# Nanobody design against a HicA family toxin

This site on a bacterial HicA family toxin, from a type II toxin-antitoxin system, posed a mixed chemical problem. Exposed valines and strand backbone lay between a helix and several charged side chains, so a binder had to cover a greasy surface while accommodating the polar groups around it. All structures here were computed, and every verdict on binding came from a prediction of the interface, with nothing measured.

Target sequence: MRRRHQRTLERMRAVPTPADIRWAEIASLLNALGVVLVERAGSRVQLVKGSDSIVVHKPHPSPETRRETVRDILRFIERIEG

Starting nanobody: EVQLVESGGGLVRAGGSLRLSCAASLRNISSRNLTLGWFRQDPGKEREFVAAIFRSTDGTSYPDSVKGRFTISKDNARNAVYLQMNNLKPEDTAVYYCAVWRFDISEGRFIYYWGQGTQVTVSS

Backbone model:
């Protein structure tokens, strides 16, 4: 929908997975997709949409998201979008 | 200033119902991208997410543990949030907290506002 969020999604889909996607960009995209973000202890974040839920670690102290986390979130997005 | 006040907690038998209310004062807070909701907590444990509703879209989300039994709703004109809890079970016993939150993109962090909590006790 919004150009900024579409660009973030395209970057998440890139091969190889980029190492420089900032957590704030992914969080903004998730919010736009109707995903509830719930902060948990230990720098964990629970992502919830309907009955689907995963827990990921947000980056700390660096703002960039680990490739493994990017791939986990992308799989979640693809599951909720059908 | 943000102030959240919960009410409606109490003692109820298993299988019963309660309706929690949260009166919110959201002065000086952008209303865009706010999530309103409920958490619950047993002593010594992490707060557990129970229900959320987006302020802007009315979209709702629940974990499996309460789905089909709990319903969140809101009244934007009154800045109020409600949780209807049906078919209550002893494991629903907890302090229930009203919450309003967002992810602040410019700060790169979550911002939460919490109520003081209301006790819900479900007896066998």

Numbering runs sequentially along each chain, without an antibody scheme. At the start, the binder's framework residues Phe39 and Phe49 lay against target Val38, and its Glu46 paired with target Arg40 and Arg44. CDR2 covered the region around target Val36, while CDR3 spanned the helix and the neighbouring strand. A script chose the edits for each candidate and applied them to the parent, the best design up to that point.

## 1. Ser61→Leu and Phe103→Arg

Ser61→Leu in CDR2 and Phe103→Arg in CDR3 were predicted to weaken binding greatly. Ser61 had touched target Val48, and Phe103 had rested on Trp23, Ala24 and Ala27 of the target helix. A charged group plausibly suited that nonpolar patch poorly, but the candidate could not be placed reliably, so its contacts were unknown. The starting design remained the parent.

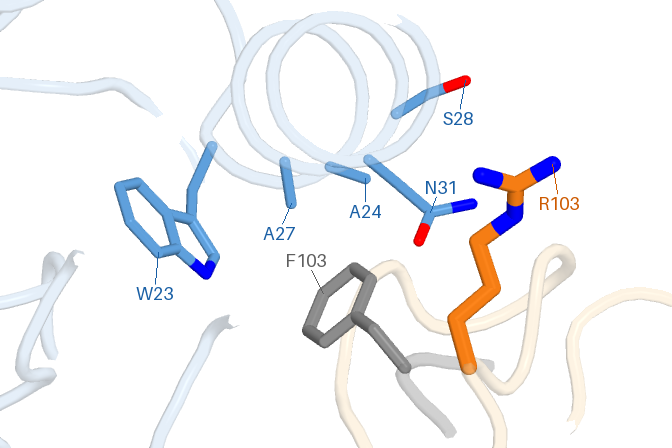
Phe103→Arg laid onto the parent's pose, with the old side chain gray, the new one orange, and target residues including Trp23, Ala24 and Ala27 blue. Throughout, dashed lines are the polar contacts of just the one model drawn; the text follows the consensus of the predictions, so the two can differ.

## 2. Gly108→Asp and Tyr112→Arg

With Gly108→Asp and Tyr112→Arg, both in CDR3, the candidate was predicted to bind more tightly and became the parent. Gly108 had lacked a steady partner, whereas Asp108 formed a salt bridge with target Lys58. Tyr112 had lain against target Glu39 and hydrogen-bonded to its backbone; Arg112 paired with its carboxylate.

Elsewhere, binder Tyr62 gained a backbone hydrogen bond with target Gly50, and binder Trp101 and Phe103 reached target Val36 and Leu37, respectively. Matching the target's charges probably helped, though neither edit could be credited alone.

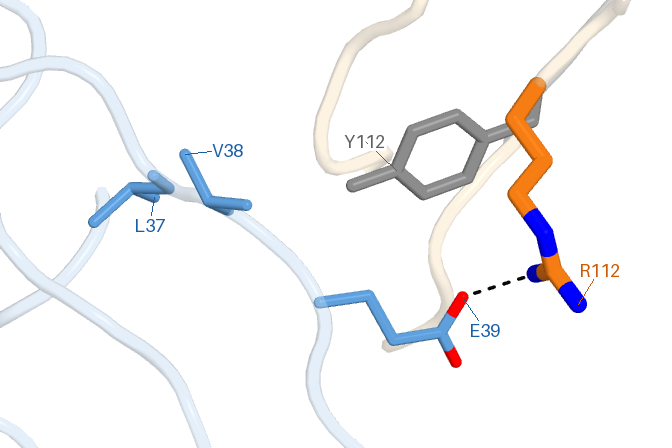
Tyr112→Arg beside target Leu37, Val38 and Glu39.

## 3. Thr35→Ala and Phe110→Trp

Thr35→Ala in CDR1 and Phe110→Trp in CDR3 were predicted to strengthen binding, and both were carried forward. Position 35 only grazed target Val36 before and after. Trp110 covered target Leu37, Val38, Glu39 and Val45 just as phenylalanine had, while binder Phe103 lost touch with target Ala27 and Leu37. The larger indole may have buried the strand surface more fully, but the contacts did not establish this.

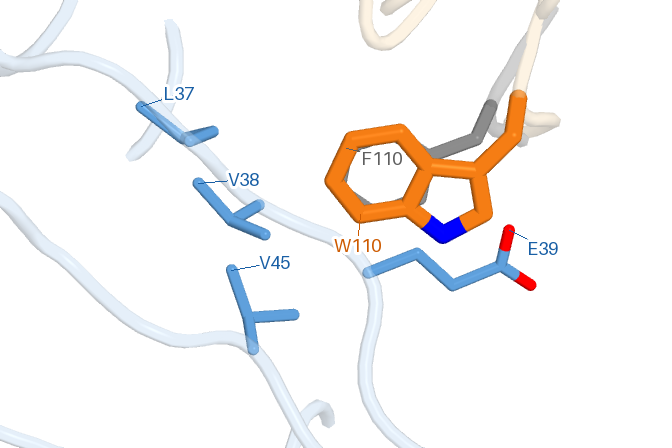
Phe110→Trp with target Leu37, Val38, Glu39 and Val45.

## 4. Asn33→Gln and Arg112→Lys

Asn33→Gln in CDR1 and Arg112→Lys made the candidate much less likely to bind, by the model. Asn33 had leaned on target Asn31, but the longer glutamine found no lasting contact. Lys112 kept the salt bridge to target Glu39, while the backbone bond between binder Tyr62 and target Gly50 disappeared. Preserving an amide and a positive charge was apparently not enough when their geometry changed. Neither edit was kept.

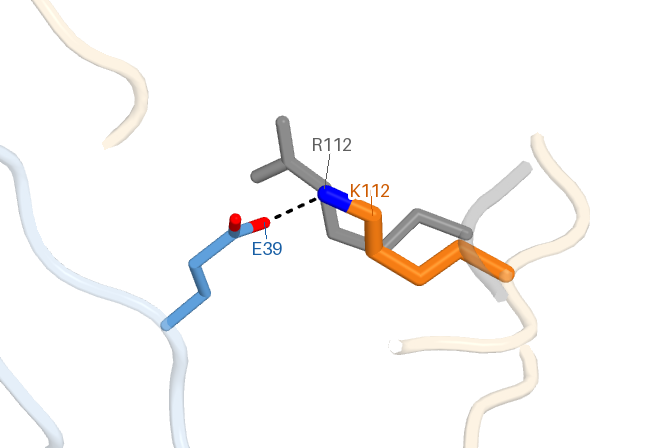
Arg112→Lys next to target Glu39.

## 5. Ser61→Arg and Ile105→Leu

Combining Ser61→Arg with Ile105→Leu in CDR3 was predicted to be very harmful, and the parent stood. Ser61 had contacted target Val48 and hydrogen-bonded to the backbone of target Gly50. Ile105 had sat on the target helix at Ala24, Ala27 and Ser28. Arginine may have been too bulky for the serine's place, although no dependable pose emerged to show it.

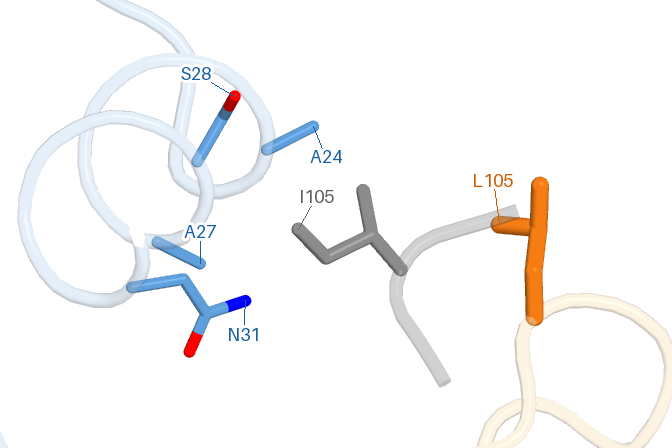
Ile105→Leu laid onto the parent's pose, near target Ala24, Ala27, Ser28 and Asn31.

## 6. Phe54→Pro and Arg112→Tyr

The candidate carrying Phe54→Pro in CDR2 and Arg112→Tyr was predicted to bind far more weakly and was dropped. Pro54 still met target Gly34 and Val36, but Tyr112 merely brushed target Glu39, where arginine had made a salt bridge. Binder Glu46 also lost its pairing with target Arg40. Hydrogen bonds from binder Ser61 and Tyr62 to target Gly50 gave way to one from binder Thr60, suggesting that proline's constrained backbone may have disturbed CDR2.

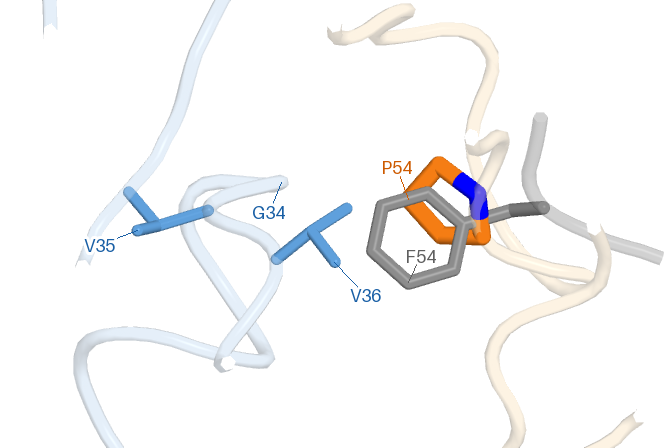
Phe54→Pro beside target Gly34, Val35 and Val36.

## 7. Phe54→Trp and Trp110→Tyr

Phe54→Trp and Trp110→Tyr were predicted to weaken binding sharply, leaving the parent unchanged. Trp54 covered target Gly34, Val35 and Val36 and hydrogen-bonded to the backbone of target Asn31. However, the pose shifted, and Tyr110 only skimmed target Asn31 and Leu37 in place of tryptophan's broad strand contact.

Binder Phe49, Ala52 and Ser61 came away from target Val38, Val36 and Val48, respectively, and binder Arg32 approached the like-charged target Arg2. These costs seemed to outweigh the local gains.

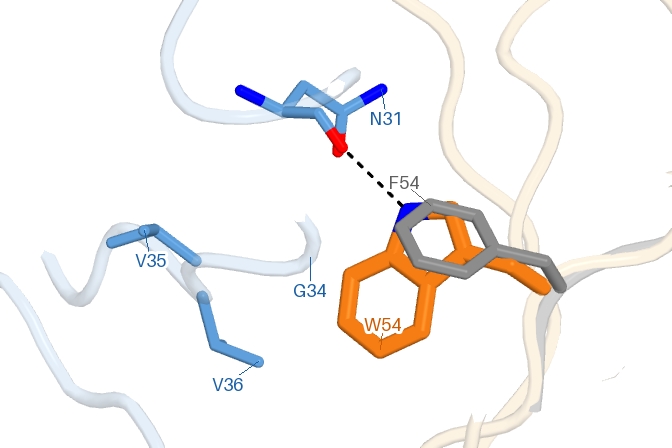
Phe54→Trp with the parent laid onto the new pose, near target Asn31, Gly34, Val35 and Val36.

## 8. Ala35→Ile and Trp110→Phe

Together, Ala35→Ile and Trp110→Phe were predicted to be harmless, with no clear benefit, so the parent was retained. Ile35 rested on target Val36, which alanine had hardly reached. Phe110 kept tryptophan's strand partners, and binder Phe103 regained target Ala27 and Leu37. Added packing may have offset the smaller ring, or both edits may have mattered little.

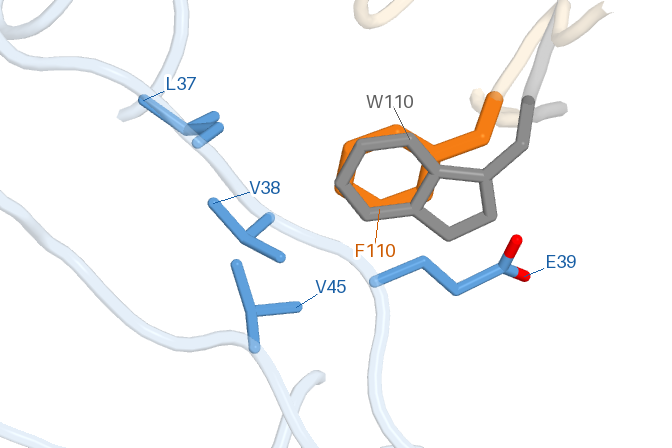
Trp110→Phe with target Leu37, Val38, Glu39 and Val45.

## 9. Phe103→Leu and Arg112→Tyr

After Phe103→Leu and Arg112→Tyr, the model rated the nanobody far less likely to bind, and both edits were discarded. In the parent, Phe103 lay against target Trp23 and Lys58, and Arg112 paired with target Glu39. Removing an aromatic face and a complementary charge could have loosened CDR3 in both places, but the candidate's pose was too uncertain to interpret.

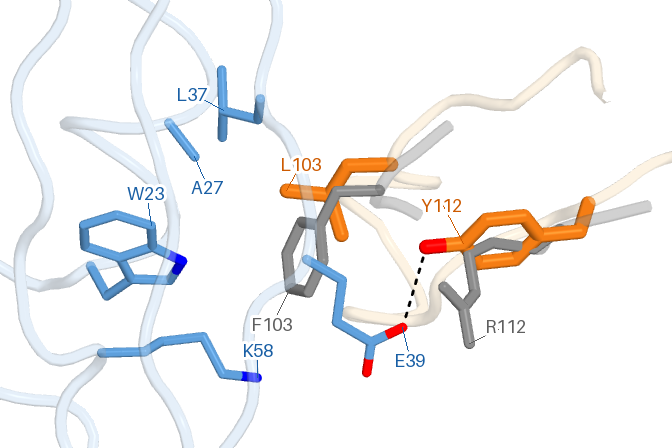
Phe103→Leu and Arg112→Tyr, with target residues including Trp23, Glu39 and Lys58.

## 10. Arg32→Glu and Arg112→Asn

Arg32→Glu in CDR1 and Arg112→Asn were predicted to be helpful, and this candidate became the parent. Asn112 replaced the salt bridge to target Glu39 with a hydrogen bond, so a positive charge was not essential there. Position 32 had no persistent target contact in either form. A more negative binder might have suited this arginine-rich target at long range, but direct contacts did not explain the gain.

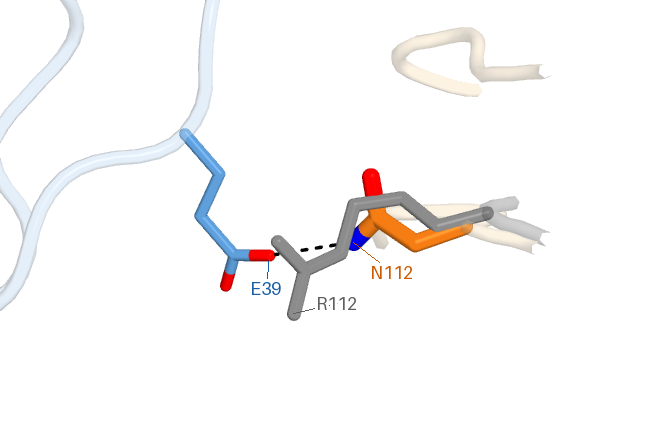
Arg112→Asn next to target Glu39.

## 11. Ala35→Ile and Arg102→Gln

Ala35→Ile, paired with Arg102→Gln in CDR3, was predicted to weaken binding, and neither was adopted. Ile35 added a contact with target Val36 that alanine lacked, while binder Phe54 lost target Val35. Neither arginine nor glutamine at 102 engaged the target steadily. Isoleucine may have nudged the nearby ring, or Arg102 may have played an indirect role.

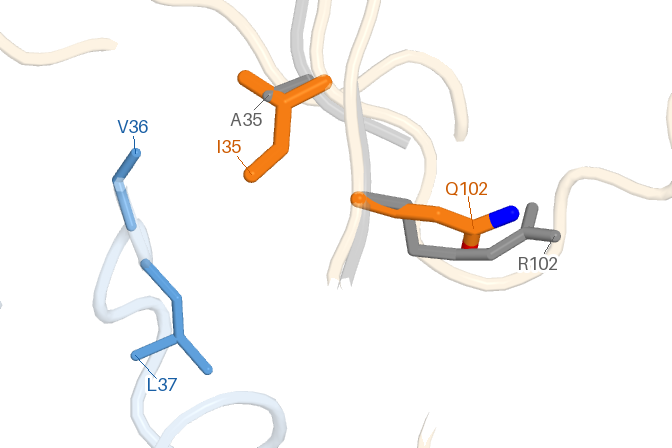
Ala35→Ile and Arg102→Gln, with target Val36 and Leu37.

## 12. Ala35→Ile and Ile105→Leu

With Ala35→Ile and Ile105→Leu, the nanobody was predicted to bind more weakly than the parent, which stayed. Ile35 again reached target Val36. Leu105 held on to target Ala27 and Ser28 but lost Ala24. Isoleucine branches closer to the backbone than leucine does, and that shape may have let position 105 fit the helix better.

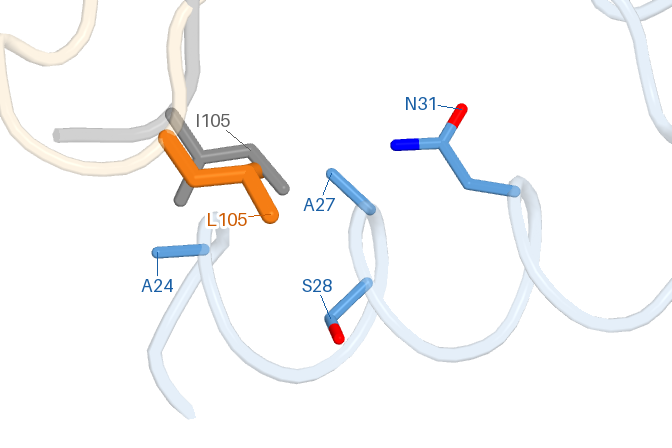
Ile105→Leu beside target Ala24, Ala27, Ser28 and Asn31.

## 13. Asn28→Gly and Arg102→Gln

Asn28→Gly in CDR1 and Arg102→Gln were predicted to be strongly harmful and were set aside. Neither position had a stable target contact before or after, although binder Lys67 in the framework lost its hydrogen bond to target Ser51. The contacts left so large a drop mostly unexplained; altered loop shape or flexibility was one possibility.

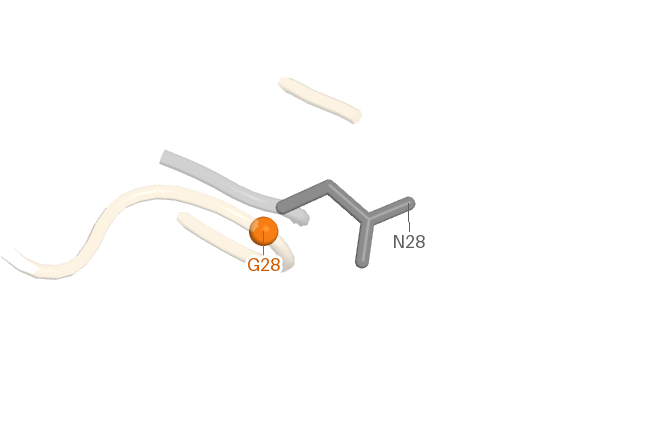
Asn28→Gly, with no target residue near enough to draw.

## 14. Phe54→Pro and Arg102→Gln

Phe54→Pro with Arg102→Gln left the candidate much less likely to bind, by the model, and the parent was kept. The phenyl ring had spanned target Gly34, Val35 and Val36, whereas proline reached only Val36. Binder Glu46 lost both its salt bridge to target Arg40 and its hydrogen bond to the backbone of target Ala41. Both proline candidates thus lost the Arg40 pairing, hinting at an effect beyond CDR2.

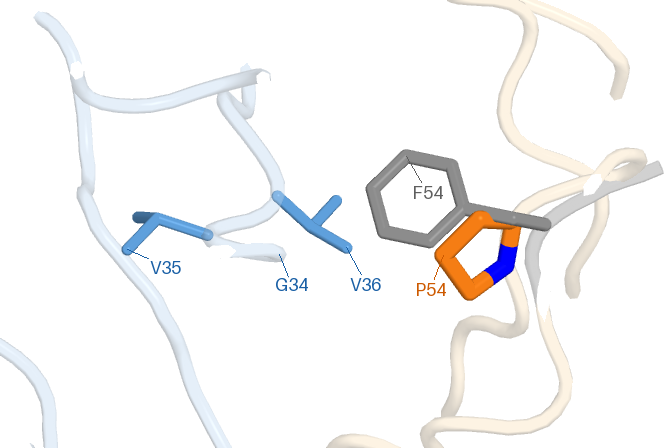
Phe54→Pro with target Gly34, Val35 and Val36.

## 15. Trp101→Leu and Ile105→Leu

The CDR3 edits Trp101→Leu and Ile105→Leu were predicted to weaken binding severely and were not retained. Leu101 still touched target Val36 but, lacking a side-chain donor, lost tryptophan's hydrogen bond to the backbone of target Leu37. Leu105 gave up isoleucine's helix packing and only grazed target Arg4 and Ser28.

The binder moved, its Ala52 and Phe54 leaving target Val36. New contacts, including a salt bridge from binder Glu32 to target Arg2, apparently could not compensate.

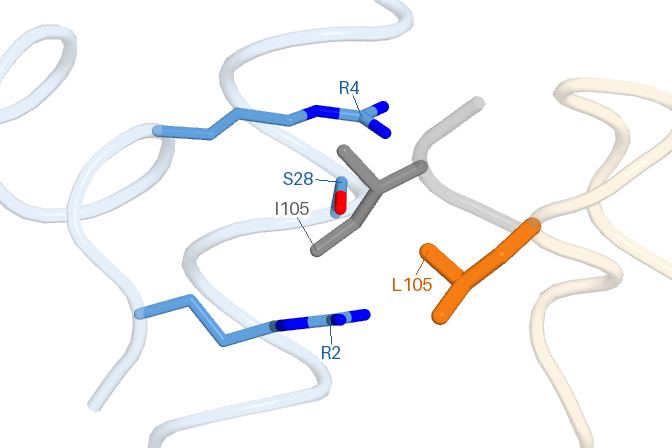
Ile105→Leu with the parent laid onto the new pose, near target Arg2, Arg4 and Ser28.

## 16. Ala35→Ile and Asn112→Tyr

Ala35→Ile and Asn112→Tyr gave a candidate predicted to bind far more weakly, so the parent stood. Ile35 gained target Val36 as binder Trp101 lost it, suggesting competition for that surface. Tyr112 lay against target Glu39 and bonded to its backbone, replacing asparagine's hydrogen bond to that residue. Every return to tyrosine here accompanied a large predicted loss, though always alongside another edit.

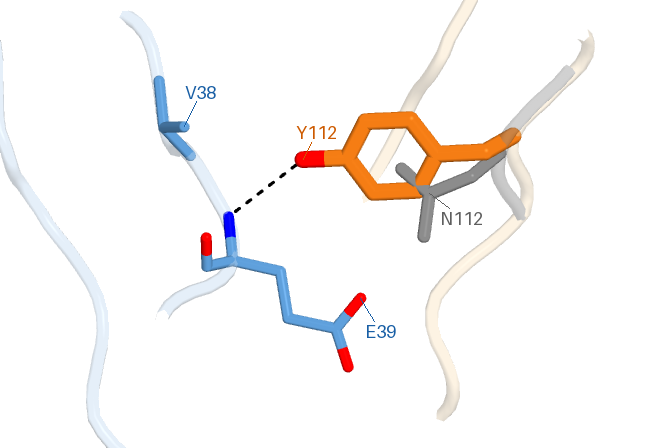
Asn112→Tyr beside target Val38 and Glu39.

## The final design and what the target wants

Candidate 10 was the best overall and was predicted to bind far more tightly than the start. Relative to that design, it carried Arg32→Glu, Thr35→Ala, Gly108→Asp, Phe110→Trp and Tyr112→Asn.

Final nanobody: EVQLVESGGGLVRAGGSLRLSCAASLRNISSENLALGWFRQDPGKEREFVAAIFRSTDGTSYPDSVKGRFTISKDNARNAVYLQMNNLKPEDTAVYYCAVWRFDISEDRWINYWGQGTQVTVSS

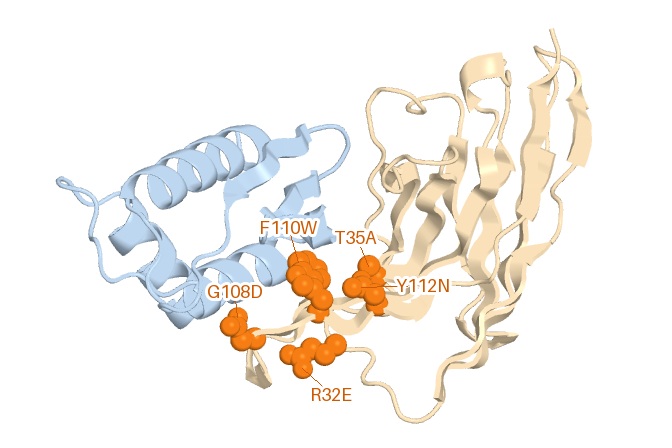
The final complex, with the target pale blue, the binder pale orange, and side chains that differ from the start as orange spheres.

Because edits came in pairs, preferences at single positions remained inferences. The predictions favored broad aromatic cover of the target's strands: binder Phe39 and Phe49 on target Val38, binder Phe54 and Trp101 on target Val36, and binder Trp110 across target Leu37 to Glu39 and Val45. Phenylalanine at 110 was tolerated in one pairing. On the helix, they favored binder Phe103 against target Trp23 and the β-branched Ile105 against target Ala24, Ala27 and Ser28.

Around that core, the favored design set binder Glu46 and Asp108 opposite target Arg40 and Lys58, and offered target Glu39 a neutral hydrogen-bond partner in Asn112. It also satisfied exposed backbone, with binder Trp101 bonding to target Leu37, and the small Ser61 and the backbone of Tyr62 bonding to target Gly50.

The predictions disfavored candidates with bulky residues at binder position 61, proline or tryptophan at 54, leucine at 101, 103 or 105, arginine at 103, tyrosine at 110, or tyrosine or lysine at 112. Extra packing from Ile35 never came with an improvement, and every candidate lacking Arg102 fared worse, although that residue made no steady contact. Overall, the predictions favored matching polar partners at the rim while leaving the aromatic core and its backbone hydrogen bonds in place.